# A nanobody against a Rhodobacterales ribosomal subunit interface protein

One lysine stands out at this site on the ribosomal subunit interface protein from Rhodobacterales. It projects from a strand, and the starting nanobody meets it with both glutamate and tryptophan side chains. All structures and binding outcomes here come from a model, and none has been measured.

Target (possibly one domain of the protein): MEAKMNIKVTGRNLKIGQCLISYVEHQLAQVSNKYLLKPVTARITFSKEKYEYKCEASLHLSSGLTANCAGTANQIYTCYQQSITRLDKILRRHKRKMKNHHNSREVLDV

Starting nanobody: QVQLVESGGGLVQAGGSLRLSCTASGYTYGITYMAWYRQAPGKERELVAAISRSGEIQYADSVKGRFTISRDNTKNTVSLQMDSLKPEDTAVYYCNALLKEGGGNEYWIFWGQGTQVTVSS

Co-folded model of the target and the binder:
Amino acid sequence: MEAKMNIKVTGRNLKIGQCLISYVEHQLAQVSNKYLLKPVTARITFSKEKYEYKCEASLHLSSGLTANCAGTANQIYTCYQQSITRLDKILRRHKRKMKNHHNSREVLDV
Amino acid sequence: QVQLVESGGGLVQAGGSLRLSCTASGYTYGITYMAWYRQAPGKERELVAAISRSGEIQYADSVKGRFTISRDNTKNTVSLQMDSLKPEDTAVYYCNALLKEGGGNEYWIFWGQGTQVTVSS
Repeated sequence: MEAKMNIKVTGRNLKIGQCLISYVEHQLAQVSNKYLLKPVTARITFSKEKYEYKCEASLHLSSGLTANCAGTANQIYTCYQQSITRLDKILRRHKRKMKNHHNSREVLDV
Repeated sequence: QVQLVESGGGLVQAGGSLRLSCTASGYTYGITYMAWYRQAPGKERELVAAISRSGEIQYADSVKGRFTISRDNTKNTVSLQMDSLKPEDTAVYYCNALLKEGGGNEYWIFWGQGTQVTVSS
């Protein structure tokens, strides 16, 4: 099953190319599909300050959860990858809570 | 901000035809291209056809000569005429749009909800 979400990509003090936009969408879809979550929107902001890139990511799920994370690196793809790694951790924790809650209910339904 | 609504899916026998339609609503001024993707159970999503604002068209090799994409710029509607349908064309078909917002380096990627196409033998 594939997660489909509306994605806004913004660049501040840098140009955003089609290759980066495609990479952003692909990686977000993979992370969201991994946990079978229902995302609605994502906002990805890239900025450059002096020598570093910053990537701020916000993912809004249909459940009302909003996951916020960021990454910094001296290369733009690396800062995005860092943000995605952090997003993955947030979504993993959320999925574990849902799974543990379900398993607890099954035990309690004696 | 922008919503994509697909229509035209359904059940059809092999060799038959269907026409999918996708209409973009809301603030659609900056849409730079629209596309159809499809996904069958257990398979990855694949591009089927795309059309840019300037009229440039792409097709997947598997549908060339059988499918035709067209765009009505006055209504922000993209259509996919699907002829000579085969069972392997069975999938959920998704409308996709890329929007560039004016005055900035900002892009939106929008997806429709999908419409089922089923081709029986």

The binder's CDR3 runs along the target strand from Asn6 to Gly11, pairing backbone to backbone. Its side chains reach the strand's Lys8, the following loop at Ile16, and a helix carrying Ile21 and Glu25. Numbering is sequential along each chain and follows no antibody scheme.

Every substitution is in the binder. Each variant is built on and compared with the baseline, the best design up to that point.

## 1. p.Trp108Tyr

Trp108 in CDR3 lies against the target's Asn6, Ile7, Lys8 and Arg43. Tyrosine is predicted to weaken binding, and the variant has no reliable placement on the target. A single ring probably covers this stretch of strand less well than the broad indole.

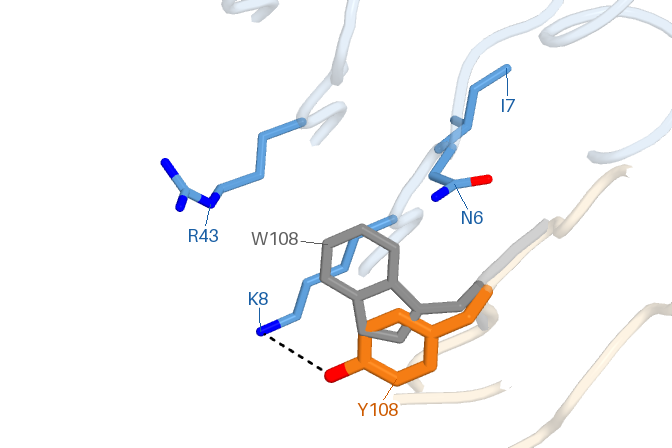
p.Trp108Tyr beside target Asn6, Ile7, Lys8 and Arg43, with the old side chain gray, the new one orange and target residues blue. Each close-up shows one of several predicted models, with close polar atoms joined by dashes; only those that persist from model to model count as bonds in the text.

## 2. p.Leu98Ile and p.Ile109Asn

In CDR3, Leu98 grazes the target's Gln18 and Ile21, while Ile109 shares a backbone hydrogen bond with Ile7 and rests against Ile7, Ile21 and Glu25. The pair is predicted to be harmful, and the docking becomes uncertain. A polar amide seems ill suited to a place between target isoleucines, though the change at 98 may contribute.

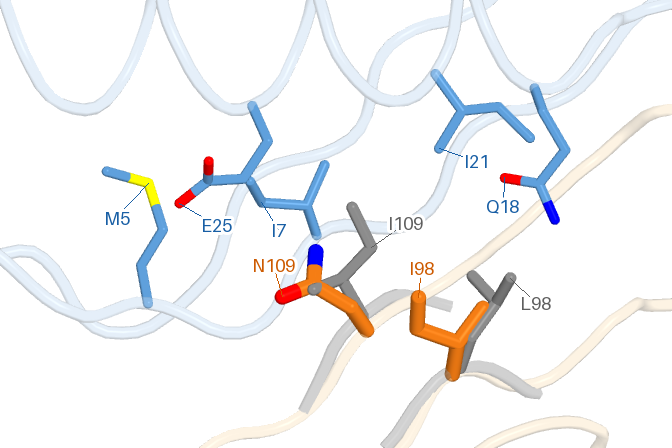
p.Leu98Ile and p.Ile109Asn overlaid on the baseline pose, near target Ile7, Gln18, Ile21 and Glu25.

## 3. p.Asn105Glu and p.Tyr107Val

Both positions pair with the target's backbone, Asn105 at Gly11 and Tyr107 at Val9. Asn105 also hydrogen bonds to the Leu14 backbone, and the tyrosine lies against Ile16 and Ile21. Together the substitutions are predicted to diminish binding. No clear binding mode emerges, perhaps because valine cannot reach as far as the ring, or because glutamate brings an unpaired charge.

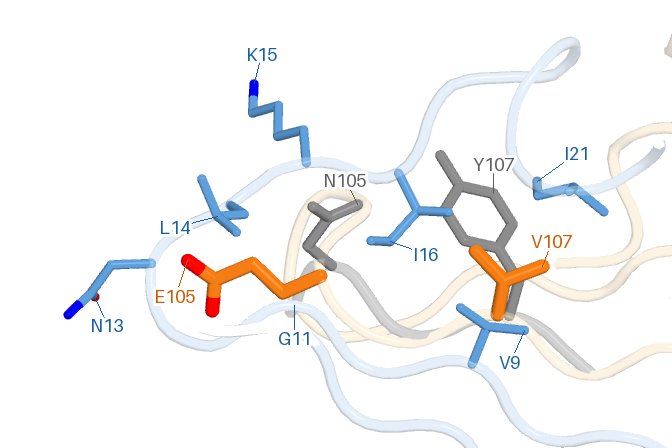
p.Asn105Glu and p.Tyr107Val with target Val9, Gly11, Leu14, Ile16 and Ile21.

## 4. p.Tyr33Arg and p.Ile57Thr

Neither Tyr33 in CDR1 nor Ile57 in CDR2 has a persistent contact with the target. This variant is predicted to boost binding and becomes the baseline.

Arg33 just brushes the target's Gln18, and Thr57 makes no lasting contact. Elsewhere, binder Glu44 gains a hydrogen bond to Gln30, and binder Leu98 settles against Ile21. A small shift in seating may be responsible, but neither substitution can be credited alone.

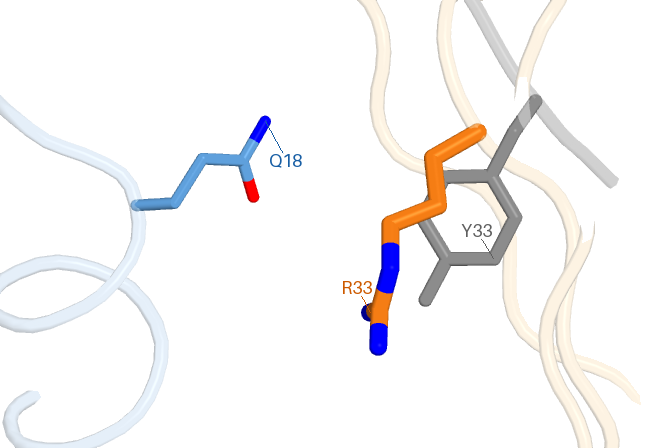
p.Tyr33Arg beside target Gln18.

## 5. p.Arg33Asn and p.Ile109Val

Arg33 sits at the edge of the target's Gln18, and Ile109 lies against Ile7, Ile21 and Glu25. Shortening both is predicted to be highly damaging, and the model cannot place the binder with confidence. Valine is only one carbon smaller than isoleucine, so the fit between strand and helix may be exacting, although losing the arginine could also matter.

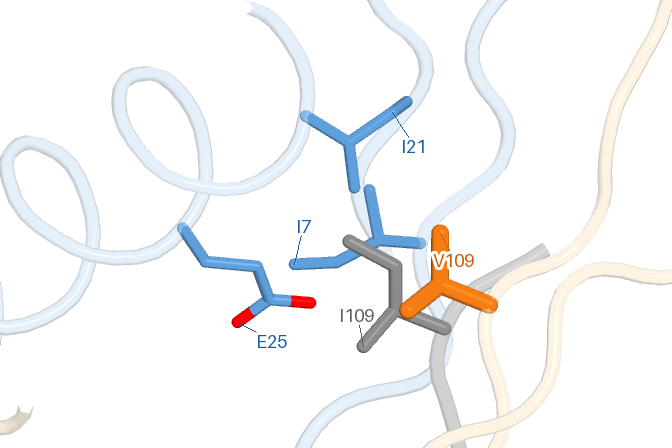
p.Ile109Val among target Ile7, Ile21 and Glu25.

## 6. p.Tyr107Asp

Tyr107 pairs with the backbone of target Val9 and covers Ile16 and Ile21. Aspartate is predicted to weaken binding sharply, leaving no dependable pose. It could in principle make the same backbone bond, which points to the side chain: a short carboxylate is a poor substitute for a ring over hydrophobic residues.

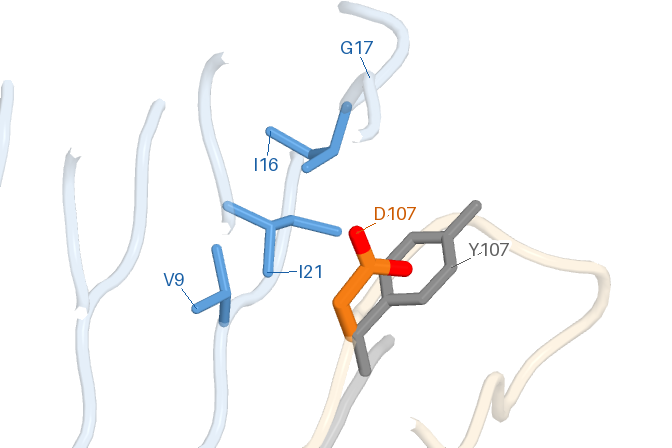
p.Tyr107Asp overlaid on the baseline pose, near target Val9, Ile16 and Ile21.

## 7. p.Asn105Lys and p.Tyr107Lys

In this baseline, Asn105 hydrogen bonds to the backbone of target Gly11, and Tyr107 still covers Ile16 and Ile21. Lysine at both positions is predicted to be harmful. The binder's placement is unresolved. A flexible, charged chain probably replaces the ring poorly, and the target's nearby Lys8 and Lys15 may disfavor added positive charge.

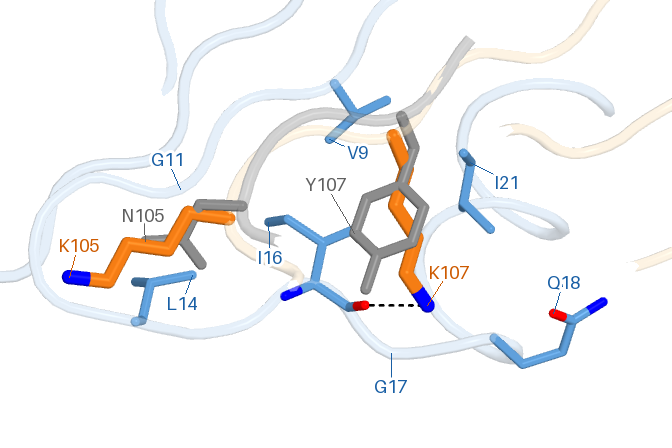
p.Asn105Lys and p.Tyr107Lys with target Val9, Gly11, Leu14, Ile16 and Ile21.

## 8. p.Glu106Asp and p.Trp108Glu

Glu106 forms a salt bridge with the target's Lys8 and lies along Lys8 and Thr10, while Trp108 covers Asn6, Ile7 and Lys8. The double substitution is predicted to diminish binding greatly, and no convincing complex forms in the model. Acids might seem natural partners for Lys8, but charge apparently cannot make up for the lost indole surface. The shorter reach at 106 may play a part too.

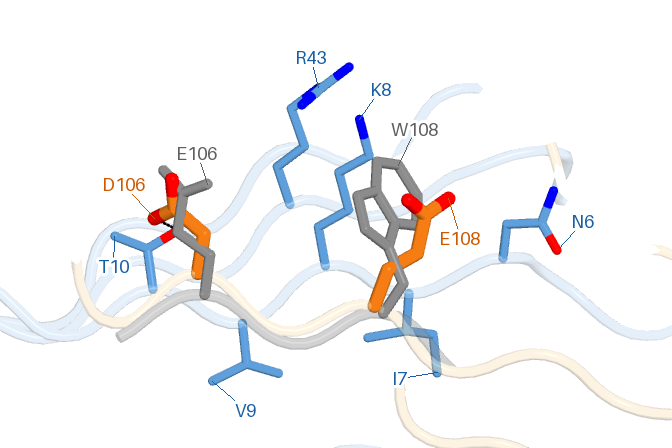
p.Glu106Asp and p.Trp108Glu along target Asn6, Ile7, Lys8 and Thr10.

## 9. p.Tyr107Ile and p.Ile109Pro

Tyr107 and Ile109 pair with the backbone of target Val9 and Ile7, respectively, and both side chains meet Ile21. This combination is predicted to be severely damaging. The pose is indeterminate. Proline lacks the amide hydrogen used in strand pairing, which is a likely cause, though the ring at 107 is lost as well.

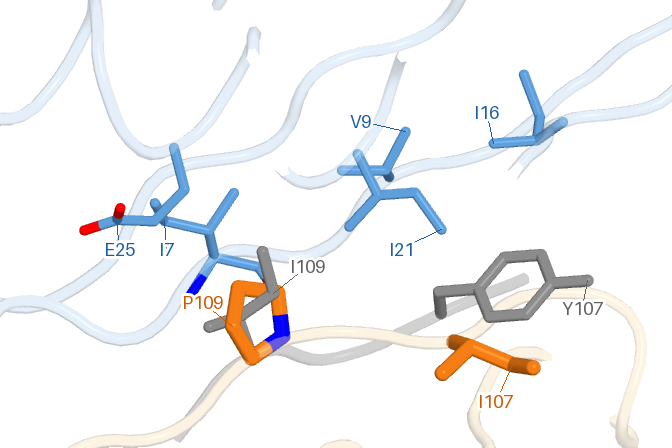
p.Tyr107Ile and p.Ile109Pro overlaid on the baseline pose, near target Ile7, Val9, Ile16 and Ile21.

## 10. p.Tyr107Pro

Here Tyr107 changes alone, from its place against target Val9, Ile16 and Ile21. Proline is predicted to be very harmful, and the binder has no well-defined position. It probably costs both the aromatic cover and the regular backbone pairing with Val9.

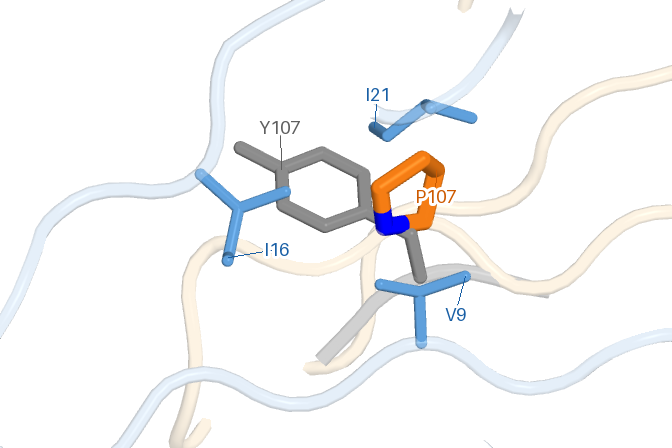
p.Tyr107Pro overlaid on the baseline pose, near target Val9, Ile16 and Ile21.

## 11. p.Asn105Trp

Asn105 sits at the end of the paired strand, hydrogen bonded to the backbone of target Gly11. Tryptophan is predicted to strengthen binding, and it is carried into the baseline.

The backbone pairing survives, and the new residue spreads over Gly11, Leu14, Lys15 and Ile16. Glycine has no side chain, which probably leaves room for a large flat ring against this loop. Elsewhere, binder Glu101 regains the salt bridge to Lys8 that it has in the starting design, and binder Glu44 loses its bond to Gln30.

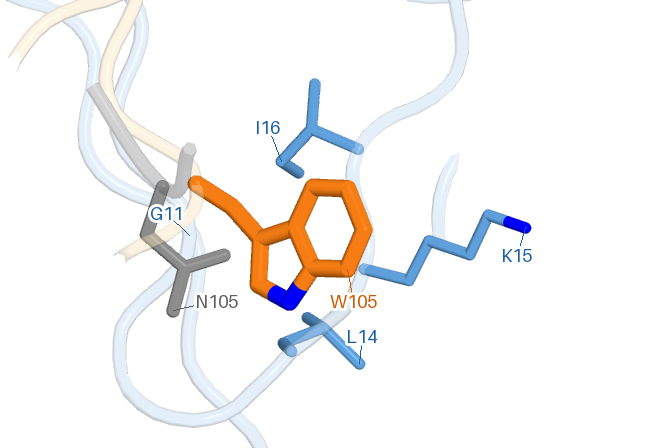
p.Asn105Trp with target Gly11, Leu14, Lys15 and Ile16.

## 12. p.Trp105Asp

Trp105 now covers the target's Gly11, Leu14, Lys15 and Ile16. Replacing it with aspartate is predicted to diminish binding. The backbone bond to Gly11 remains, but the packing disappears and no salt bridge forms with Lys15. The loop seems to reward surface coverage more than opposite charge.

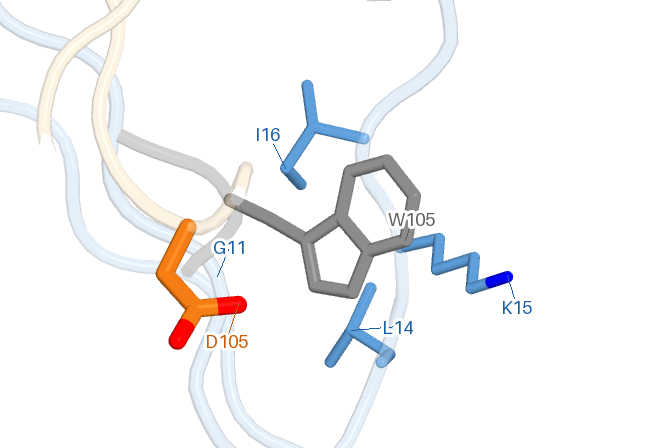
p.Trp105Asp with target Gly11, Leu14, Lys15 and Ile16.

## 13. p.Glu106Pro and p.Ile109Thr

Glu106 lies along the target's Lys8 and Thr10, and Ile109 meets Ile7, Ile21 and Glu25. A large weakening of binding is predicted, and the model settles on no trustworthy arrangement. Proline may distort the paired strand, while threonine brings a hydroxyl into a mostly hydrophobic spot. Either could be enough.

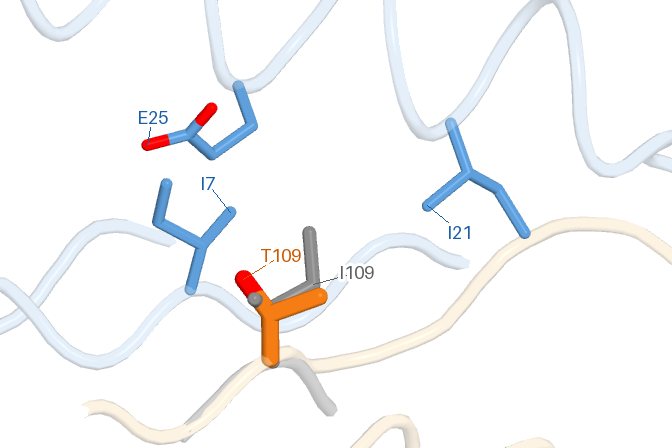
p.Ile109Thr overlaid on the baseline pose, near target Ile7, Ile21 and Glu25.

## 14. p.Glu101Tyr and p.Ile109Trp

Glu101 in CDR3 holds the salt bridge to target Lys8, and Ile109 occupies the space by Ile7, Ile21 and Glu25. Aromatic residues at both are predicted to be strongly damaging. The docking is again uncertain. Tryptophan may be too bulky between strand and helix, and tyrosine cannot supply the charge that pairs with Lys8.

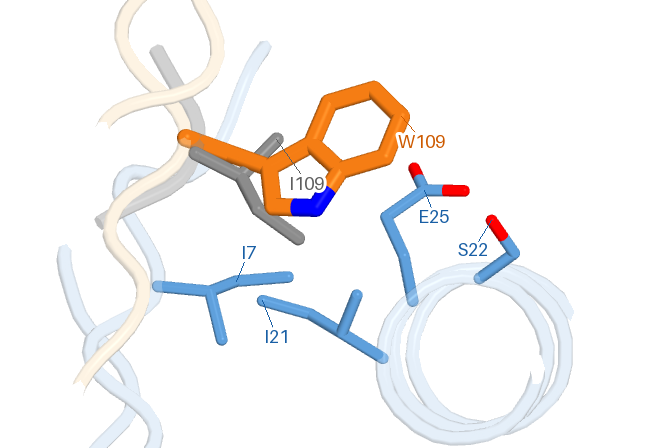
p.Ile109Trp among target Ile7, Ile21, Ser22 and Glu25.

## 15. p.Glu106Ser

Glu106 touches the target's Lys8 and Thr10, but in this baseline it makes no salt bridge. Serine is predicted to be advantageous and joins the baseline. It forms a hydrogen bond to Thr10. With binder Glu101 already pairing with Lys8, a small hydroxyl matched to the threonine is plausibly more useful than a second acid.

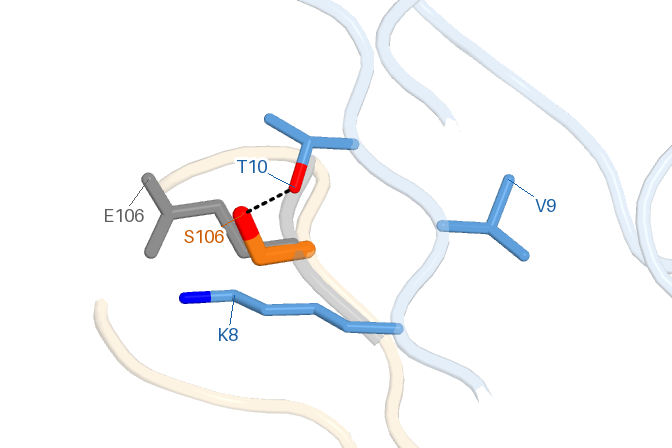
p.Glu106Ser beside target Lys8, Val9 and Thr10.

## 16. p.Thr32Ile and p.Arg53Lys

Thr32 in CDR1 and Arg53 in CDR2 both lack stable contact with the target. The pair is predicted to be helpful, so both enter the baseline.

Ile32 lightly touches the target's Gln18, while Lys53 has no lasting contact. Binder Leu98 now rests against Gln18, and framework Trp111 recovers a backbone hydrogen bond to Asn6. The effect may be indirect, and the contacts do not show which substitution drives it.

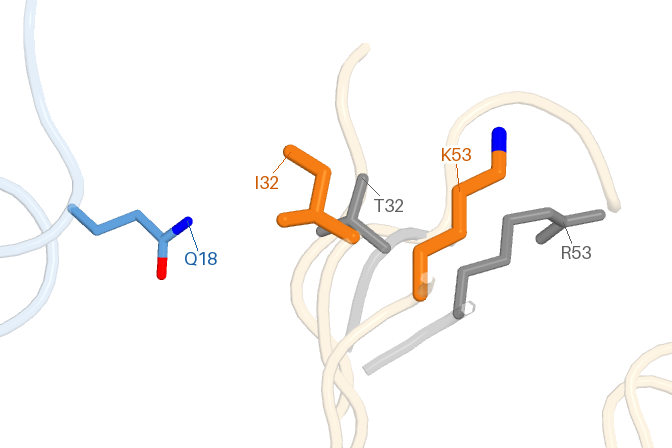
The p.Thr32Ile and p.Arg53Lys variant near target Gln18.

## 17. p.Trp105Leu

Trp105 pairs with the backbone of target Gly11 and lies over Gly11, Leu14 and Lys15. Leucine is predicted to weaken binding, so tryptophan stays. Only the backbone bond persists. As with aspartate, the packing is lost, which suggests that the loop needs the breadth of a ring and that hydrophobicity alone is insufficient.

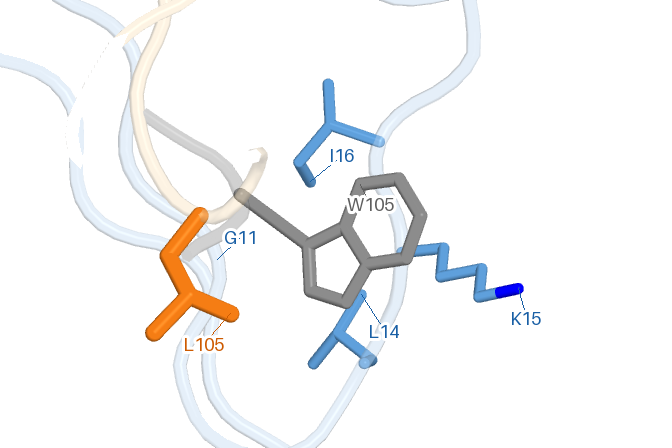
p.Trp105Leu with target Gly11, Leu14, Lys15 and Ile16.

## The resulting design

The best design is variant 16, which carries p.Thr32Ile, p.Tyr33Arg, p.Arg53Lys, p.Ile57Thr, p.Asn105Trp and p.Glu106Ser. It is predicted to bind far better than the starting nanobody, and its interface is modelled with confidence.

Final nanobody: QVQLVESGGGLVQAGGSLRLSCTASGYTYGIIRMAWYRQAPGKERELVAAISKSGETQYADSVKGRFTISRDNTKNTVSLQMDSLKPEDTAVYYCNALLKEGGGWSYWIFWGQGTQVTVSS

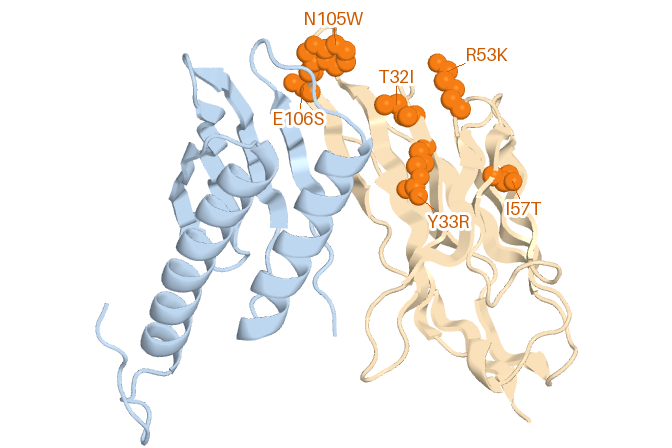
The whole final complex, with the target pale blue, the binder pale orange and side chains that differ from the start as orange spheres.

## What the target wants from a binder

The predictions favor a CDR3 that extends the target's sheet, with binder positions 105, 107 and 109 pairing with Gly11, Val9 and Ile7. At 105 they favor tryptophan, broad enough to cover the loop at Leu14 and Lys15. At 107 they favor tyrosine over the target's Ile16 and Ile21, although no other aromatic residue is tested there. Isoleucine appears to suit 109, between Ile7 and Ile21, but every replacement comes with a second substitution.

On the strand's other face, the preferred residues are serine at 106, bonded to target Thr10, and tryptophan at 108, spanning Asn6 to Lys8 and reaching Arg43. Binder Glu101 supplies the charge partner for Lys8.

Around this core, framework Arg45 forms a salt bridge with target Glu25, Tyr94 and Trp111 meet Lys4, and Gln39 touches Glu2. Binder Phe110 and Trp111 contact Asn6, and Leu98 meets Gln18. Of these, only Leu98 is varied. The CDR1 and CDR2 substitutions are predicted to help as pairs, despite little direct contact.

The predictions argue against proline in the paired strand, against smaller or charged replacements for the rings at 105, 107 and 108, and, less firmly, against changing the size or polarity of Ile109.